The chemical problem at this site on the DUF1854 domain-containing protein from Eubacteriales is how to cover a greasy loop without stranding its polar groups. The loop presents aromatic rings alongside backbone atoms that need hydrogen-bond partners, and both acidic and basic side chains lie around it.

The target sequence: MSENVTIDMFEKEAEEMTAMHIISKDDKFESTEGGFVNLTYNGKKYEKVNVVRLFPFTDANKYISIRANDDKAKEIGIIKDLDEMPDSTKKILTKQLDMNYFTPVIKKIYNIKEDYGYAYFSVLTDKGECEFAINMASNAVTKLSDNRLIIMDLDENRFEIRDVNALTMKEKRKLDLFL

The starting design, a 94-residue helical minibinder: GRVRRLIRRIEDPVDRRYIEGLAELALFLAERAGINQGDLADDLAFVLENVDDPRFIISDLQRRKAILKEMARGDPNLKEAYRERLERIRERAR

Here is the predicted structure of the unmutated complex.
């Protein structure tokens, strides 16, 4: 296959994928007692749908993909903007998304204690105060653009510092080993 | 960076090259849409880190690329710039 045909295949596949179904304000989401989410879309009920952010870091509340609970996880449709959905739908989906994409944002660093290859953090987050440990010999701290850090603890919980430069000099000094 | 490192973990070289091309196009489209490159790179790294199936990764990146292209459609020079980017990718794949 020529290289021109390969690039044309990219474009054709992209056009096929742009044929997305939009989930509107009128489509009904229901929460079950077991914590699953059901969707009624075009007169069909889909049980235990998967709720996926396509842009968790770029724009967490836009382009929410709703996928069938089957082996192929086919996309049923896309919510373009969660903030434009009815309050009941926002509550149901936000609860599901919060469970799936839990990433507390660190506001203050009270202390970091190093002990035998581990670092123990005591922090204030937007979800409350917490303590966690990281393995200093791993890639537990990931530097992102715009001075953002993602910190992965021993239990694979994810924490974010949105801007290292917004921290006090004392806090930055505690992070120095990880920068 | 991290996106490139994660893509190198993909065993099949055809899938790896295709995924690399899709990721490059997505980042290019984000630039044209005025979207923070780091945020998109983080979005892409998230799927690459948590999904092992190359077919799912390809399908997911195609969806992201399609949405990003729509976000960038207000750029009057997008069509020309997009073709130039595709041509450079094609030349690299030779």
């Amino acid at each position: 296959m020529s290289e021109n045909v390969t690039i044309d295949m990219f474009e054709k596949e992209a056009e096929e994928m742009t044929a997305m179904h939009i989930i509107s304000k009128d489509d009904k989401f229901e929460s079950t007692e077991g914590g699953f989410v059901n969707l009624t879309y075009n007169g069909k009920k889909y049980e235990k749908v998967n709720v996926v952010r396509l842009f968790p870091f770029t724009d967490a509340n836009k382009y929410i993909s709703i996928r069938a609970n089957d082996d192929k996880a086919k996309e049923i449709g896309i919510i373009k903007d969660l903030d434009e959905m009815p309050d009941s739908t926002k509550k149901i989906l936000t609860k599901q998304l919060d469970m799936n994409y839990f990433t507390p944002v660190i506001k203050k660093i009270y202390n970091i204690k190093e002990d035998y290859g581990y670092a123990y953090f005591s922090v204030l987050t937007d979800k409350g105060e917490c303590e966690f440990a990281i393995n200093m010999a791993s890639n537990a701290v990931t530097k992102l653009s715009d001075n953002r850090l993602i910190i992965m603890d021993l239990d694979e919980n994810r924490f974010e510092i949105r801007d290292v430069n917004a921290l006090t000099m004392k806090e930055k000094r505690k992070l120095d080993l990880f920068l | 960076g991290r996106v490139r490192r994660l893509i190198r973990r993909i065993e099949d070289p055809v899938d790896r090259r295709y995924i690399e091309g899709l990721a490059e196009l997505a980042l290019f489209l984000a630039e044209r849409a005025g979207i923070n490159q780091g945020d998109l790179a983080d979005d892409l790294a998230f799927v690459l880190e948590n999904v092992d199936d190359p077919r799912f990764i390809i399908s997911d990146l195609q969806r992201r690329k399609a949405i990003l292209k729509e976000m960038a459609r207000g750029d009057p020079n997008l069509k020309e710039a997009y073709r130039e980017r595709l041509e450079r990718i094609r030349e690299r794949a030779r």

The effect of each replacement is inferred from a computed model of the interface, so neither the structures nor the outcomes are measurements.

At the start, binder helices 3 and 4 meet the target's L54 to T58 stretch. From helix 3, D43 hydrogen-bonds to the backbone of target F57 and T58, while from helix 4, I67 and L68 cover target F55. Each step modifies the best design so far, the incumbent, and is judged against it.

Step 1 is F56R, in helix 4, and the predicted direction for binding is upward. The phenylalanine only grazes target R67, whereas the arginine hydrogen-bonds to the backbone of target D71. A long hydrogen-bond donor probably suits this polar edge better than a ring with little to rest against. F56R joins the incumbent.

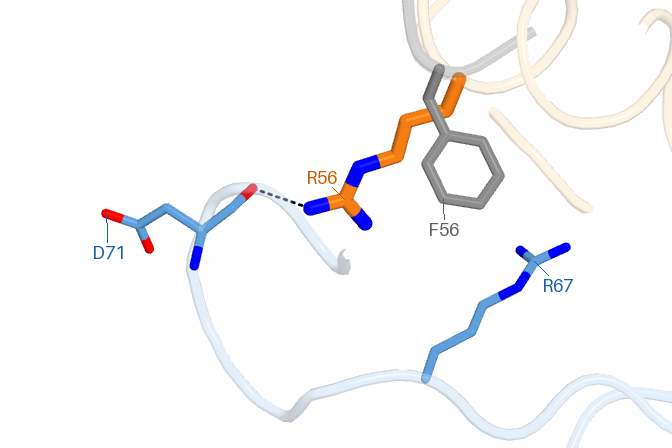
F56R near target R67 and D71, with the old side chain in gray, the new one in orange and target residues in blue. These views use one predicted model apiece and draw its polar contacts as dashes; the text follows the consensus of the predictions, so the two can differ.

Now, when it comes to step 2, R17K in helix 2, predicted binding stays where it was. Neither side chain makes a lasting contact with the target, and the positive charge is preserved, so the interface has little to respond to. The incumbent keeps R17.

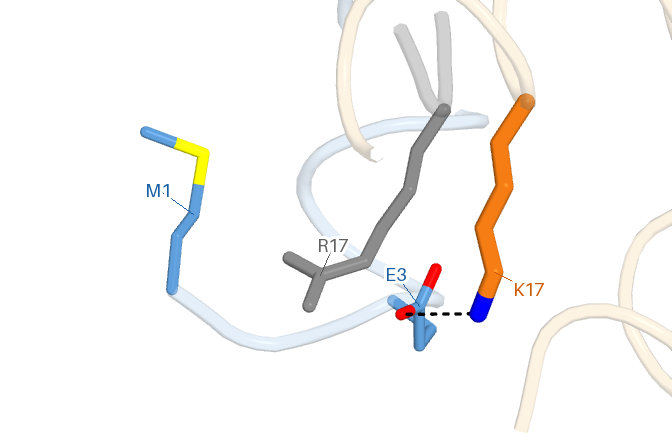
R17K, shown with target M1 and E3.

Carrying D42E in helix 3, the step 3 design is expected to bind far more strongly than the incumbent. The aspartate lies against target F57 and L144 and forms a salt bridge with target R148. Glutamate, one methylene longer, stays on F57 but meets the target's I150 and pairs with its R158 instead.

The neighbors adjust too. Binder N36 and D39 pick up contacts with target S145, including hydrogen bonds from D39, while binder R2 leaves target L144 and binder D39 leaves target F57. The gain may therefore reflect a better seating of this whole segment as much as the new salt bridge. D42E is carried forward.

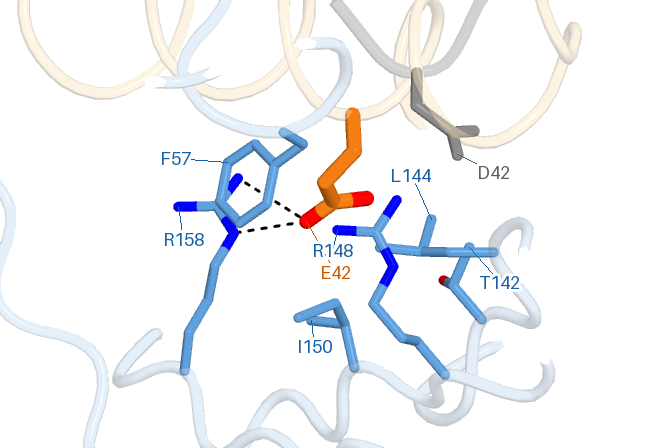
D42E among target F57, L144, R148, I150 and R158.

In step 4, swapping in I35R and E42T together is predicted to leave the binder about equally good. In the loop before helix 3, position 35 trades a glancing contact with target T58 for a salt bridge to target D59. Threonine at 42 touches target F57 and L144 but gives up target I150 and the bridge to R158. One new charge pair may offset the loss of another, or threonine may simply be adequate here; the double replacement cannot distinguish the two. Neither is kept.

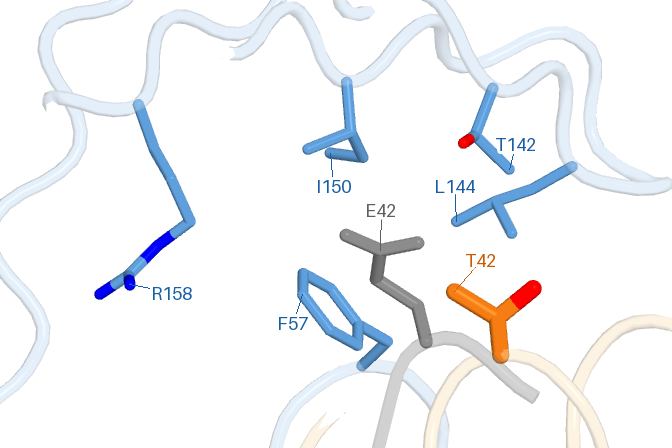
E42T, with target F57, L144, I150 and R158.

The binder with D39M, step 5, is a much weaker predicted hit than the incumbent. This helix 3 aspartate hydrogen-bonds to both the backbone and side chain of target S145 and pairs with target R148. Methionine rests against target T58 and L144 but supplies none of those polar links. The likely lesson is that this spot needs a compact hydrogen-bonding group, for which nonpolar bulk is a poor substitute. The incumbent stands.

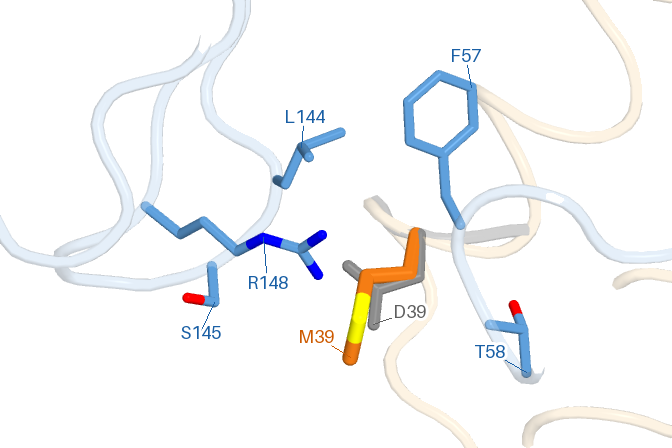
D39M beside target T58, L144, S145 and R148.

Step 6 combines L25Q in helix 2 with R63Y in helix 4. Predicted direction for binding: sharply downward. In the incumbent, L25 has no consistent target contact, while R63 lies along target M20 and I78 and forms a salt bridge with target E75. The variant cannot be placed reliably on the target, so there are no new contacts to interpret. Tyrosine would forfeit the charge pair, and glutamine might disturb the binder's own packing, but neither can be blamed alone. Both are dropped.

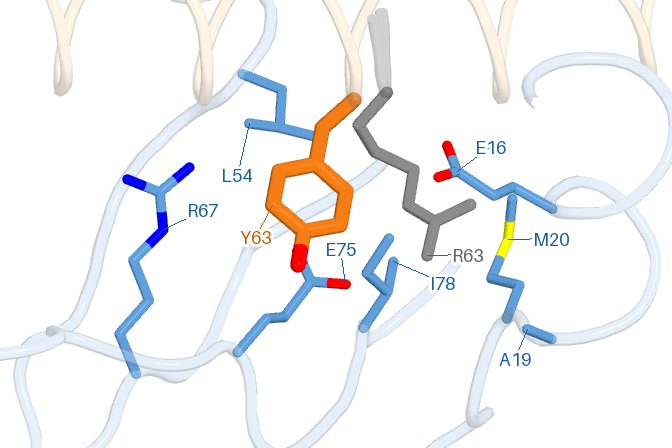
R63Y, with target residues including M20, E75 and I78.

As for step 7, R90K in helix 5, modelled binding holds about level. The arginine has no persistent partner in the incumbent, whereas the lysine settles against target I7 and E11. Binder V14 and Y18 also gain contacts near the target's N-terminus. These additions bring no clear benefit, which suggests that extra contact along this edge is worth little. R90 stays.

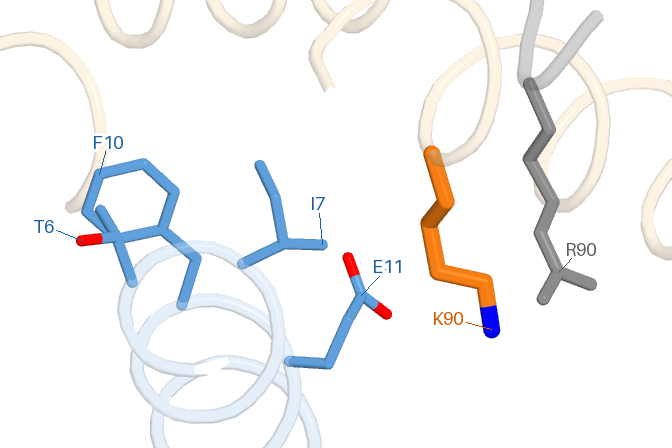
R90K near target T6, I7, F10 and E11.

With L68K in helix 4, the step 8 design is predicted to be a far weaker binder than the incumbent. Leucine sits against target F55. Lysine still reaches that ring and even adds a salt bridge to target D59, but binder L40 loses its backbone hydrogen bond to target T58. Presumably the new pair cannot repay the cost of placing a charge beside the aromatic patch and unsettling its neighbors. L68 is retained.

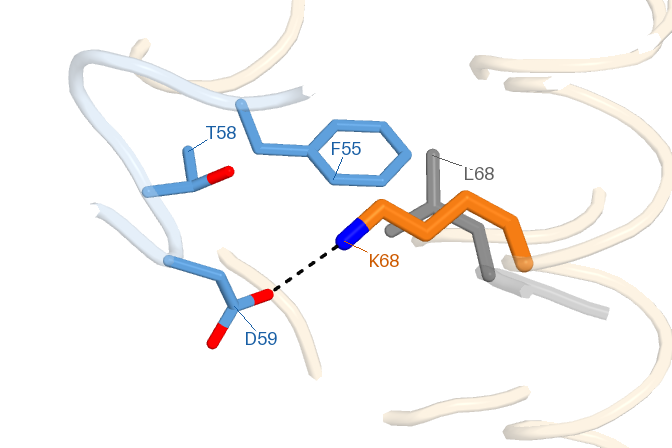
L68K beside target F55, T58 and D59.

Swapping in Y18K and D39S at step 9 is expected to make the binder stronger. In helix 2, the incumbent's tyrosine has no stable target contact, while lysine lies against target M9 and F10, plausibly through its hydrocarbon stem. Serine at 39 gives up the aspartate's links to target S145 and R148, but it hydrogen-bonds to target T58, and its backbone bonds to that of target L144.

Set beside D39M, this fits a preference for a small polar residue at 39, with no strict need for a negative charge. Still, neither replacement is tested alone, so the credit belongs to the pair. Both enter the incumbent.

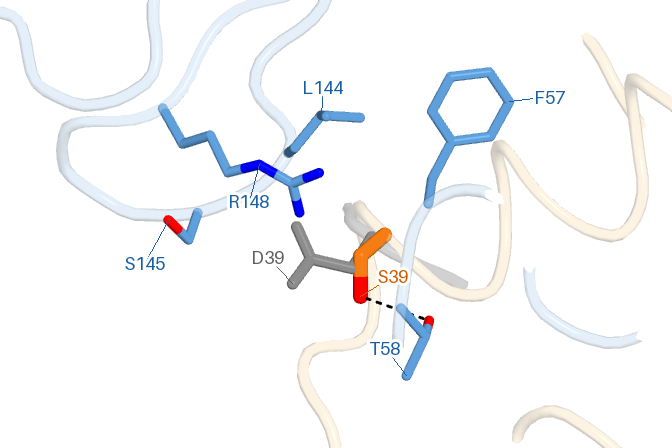
D39S among target F57, T58, L144, S145 and R148.

Step 10 gives a binder with L68D, a much weaker hit than the incumbent by prediction. The short carboxylate hardly reaches target F55, which the leucine covers. Binder L40 also loses its hold on target F55 and T58, and binder S39 loses its hydrogen bond to T58. Since both charges fare badly at 68, the simplest inference is that the position needs nonpolar packing. The leucine stays.

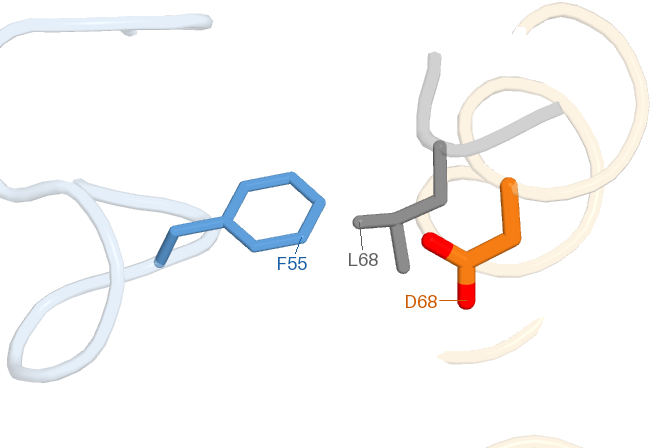
L68D next to target F55.

Step 11 is Q62Y, in helix 4, and the predicted shift in binding is essentially none. Glutamine skims target M9, F10 and A14. Tyrosine makes fuller contact with target F10, E13, A14 and M17 and hydrogen-bonds to E13. That looks like an improvement, and the contacts do not explain why none follows. The incumbent keeps Q62.

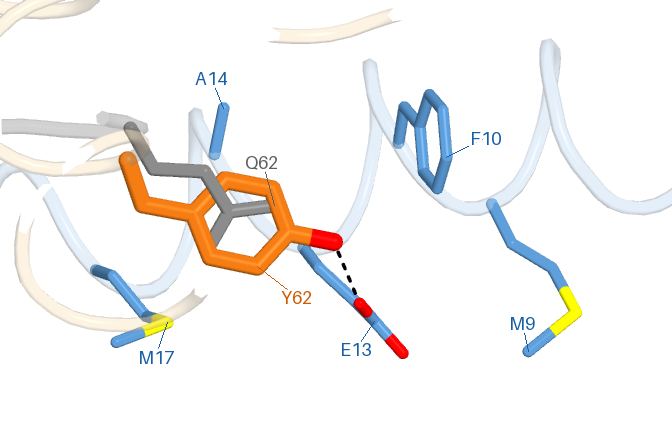
Q62Y alongside target M9, F10, E13, A14 and M17.

When it comes to step 12, R2Y in helix 1 plus I67F in helix 4, predicted binding gets much worse. Tyrosine at 2 keeps the contact with target M152, removes a positive charge near target R158 and hydrogen-bonds to target E156, all seemingly favorable. Phenylalanine at 67 retains the isoleucine's target partners, M20, F55 and Y63, and adds L54 and I78.

Meanwhile, binder S39 loses its backbone bond to target L144, and binder R63 comes off target I78. The larger ring may overfill an already snug space and shift the binder, though its effect cannot be separated from that of R2Y. Neither replacement is kept.

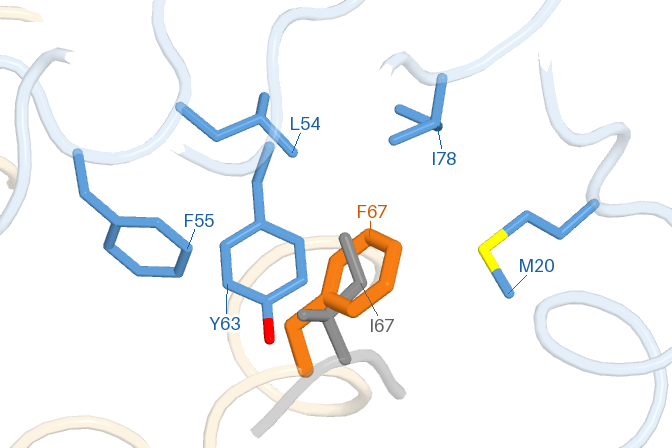
I67F among target M20, L54, F55, Y63 and I78.

Carrying S59T in helix 4, the step 13 design is predicted to bind much like the incumbent. Neither serine nor threonine engages the target steadily, so the added methyl group appears to have nothing to act on. S59 remains.

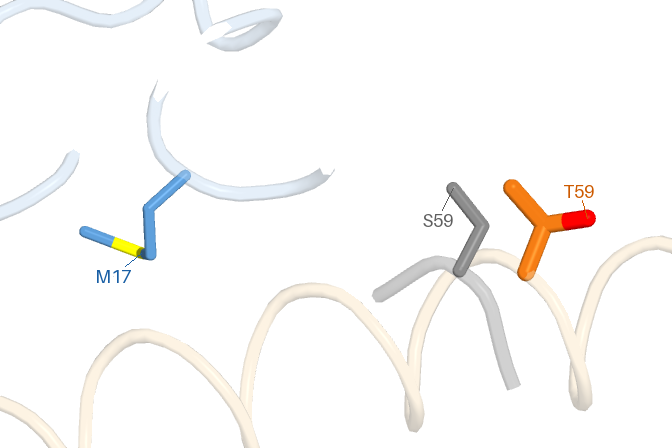
S59T, shown with target M17.

Putting E49D into helix 3 at step 14 leaves a weaker binder in the prediction. Glutamate forms a salt bridge with target R158. The shorter aspartate loses it and sits near target E156, apparently exchanging attraction for repulsion. Even a replacement that conserves charge can matter when it changes where that charge lands. E49 stays.

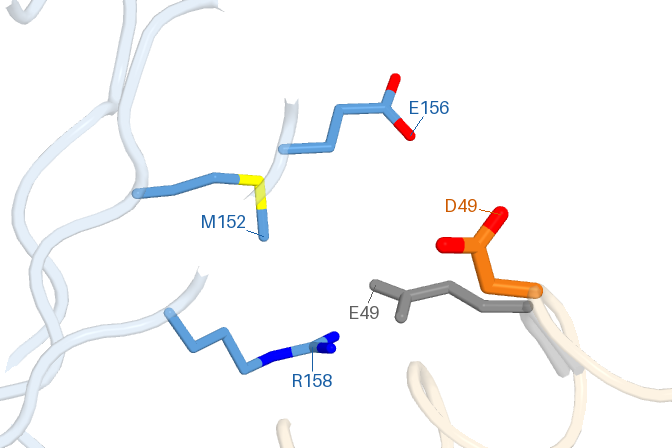
E49D near target M152, E156 and R158.

The binder with L86M in helix 5, step 15, is computed to be a comparable hit to the incumbent. Leucine brushes target F10 and E11, and methionine adds only an equally faint touch on target I7. Both seem too peripheral to contribute much, and L86 is retained.

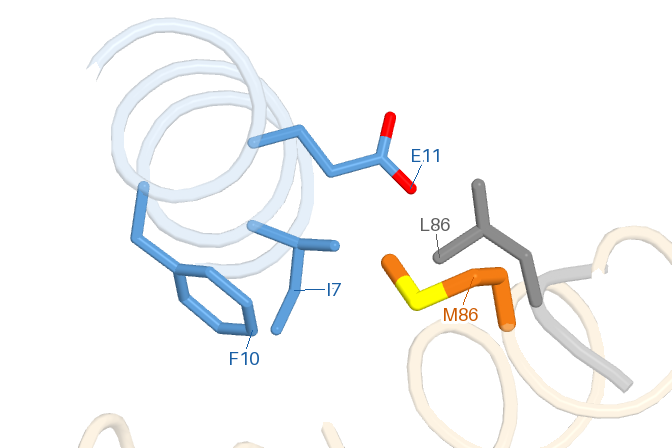
L86M near target I7, F10 and E11.

The best design overall is the incumbent from step 9, which carries Y18K, D39S, D42E and F56R. It is predicted to bind far better than the start, and its interface is modelled with confidence.

Its sequence: GRVRRLIRRIEDPVDRRKIEGLAELALFLAERAGINQGSLAEDLAFVLENVDDPRRIISDLQRRKAILKEMARGDPNLKEAYRERLERIRERAR

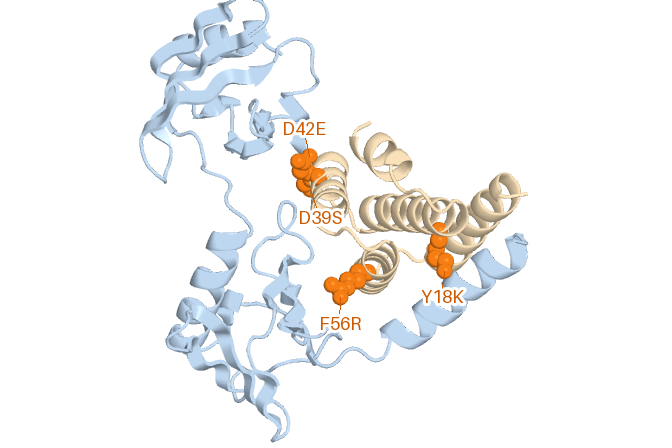
The whole final complex, with the target in pale blue, the binder in pale orange and the side chains that differ from the start as orange spheres.

For this target, the predictions favor a binder that covers the aromatic loop while satisfying its backbone. Binder L40, I67 and L68 surround target F55, binder F46 meets target F57 and Y101, and binder D43 and R64 hydrogen-bond to the backbone in and beside the loop. Leucine at 68 has the most direct support, while the case for isoleucine at 67 comes from a double replacement. The others are never varied, so their roles rest on modelled contacts alone.

Around that core, the predictions favor polar side chains of suitable reach: a small hydrogen-bonding residue at 39, glutamate over aspartate at 42 and 49 facing target R158, and arginine at 56 for the backbone of target D71. Binder R63, paired with target E75, and K18, against target M9 and F10, are worth keeping on less direct evidence. Avoid charge at 68, a long nonpolar side chain at 39 and shortened acids at 42 or 49, and be wary of aromatic rings at 63 and 67. Extra contact from 62, 86 or 90 with the target's N-terminal helix brings little predicted gain.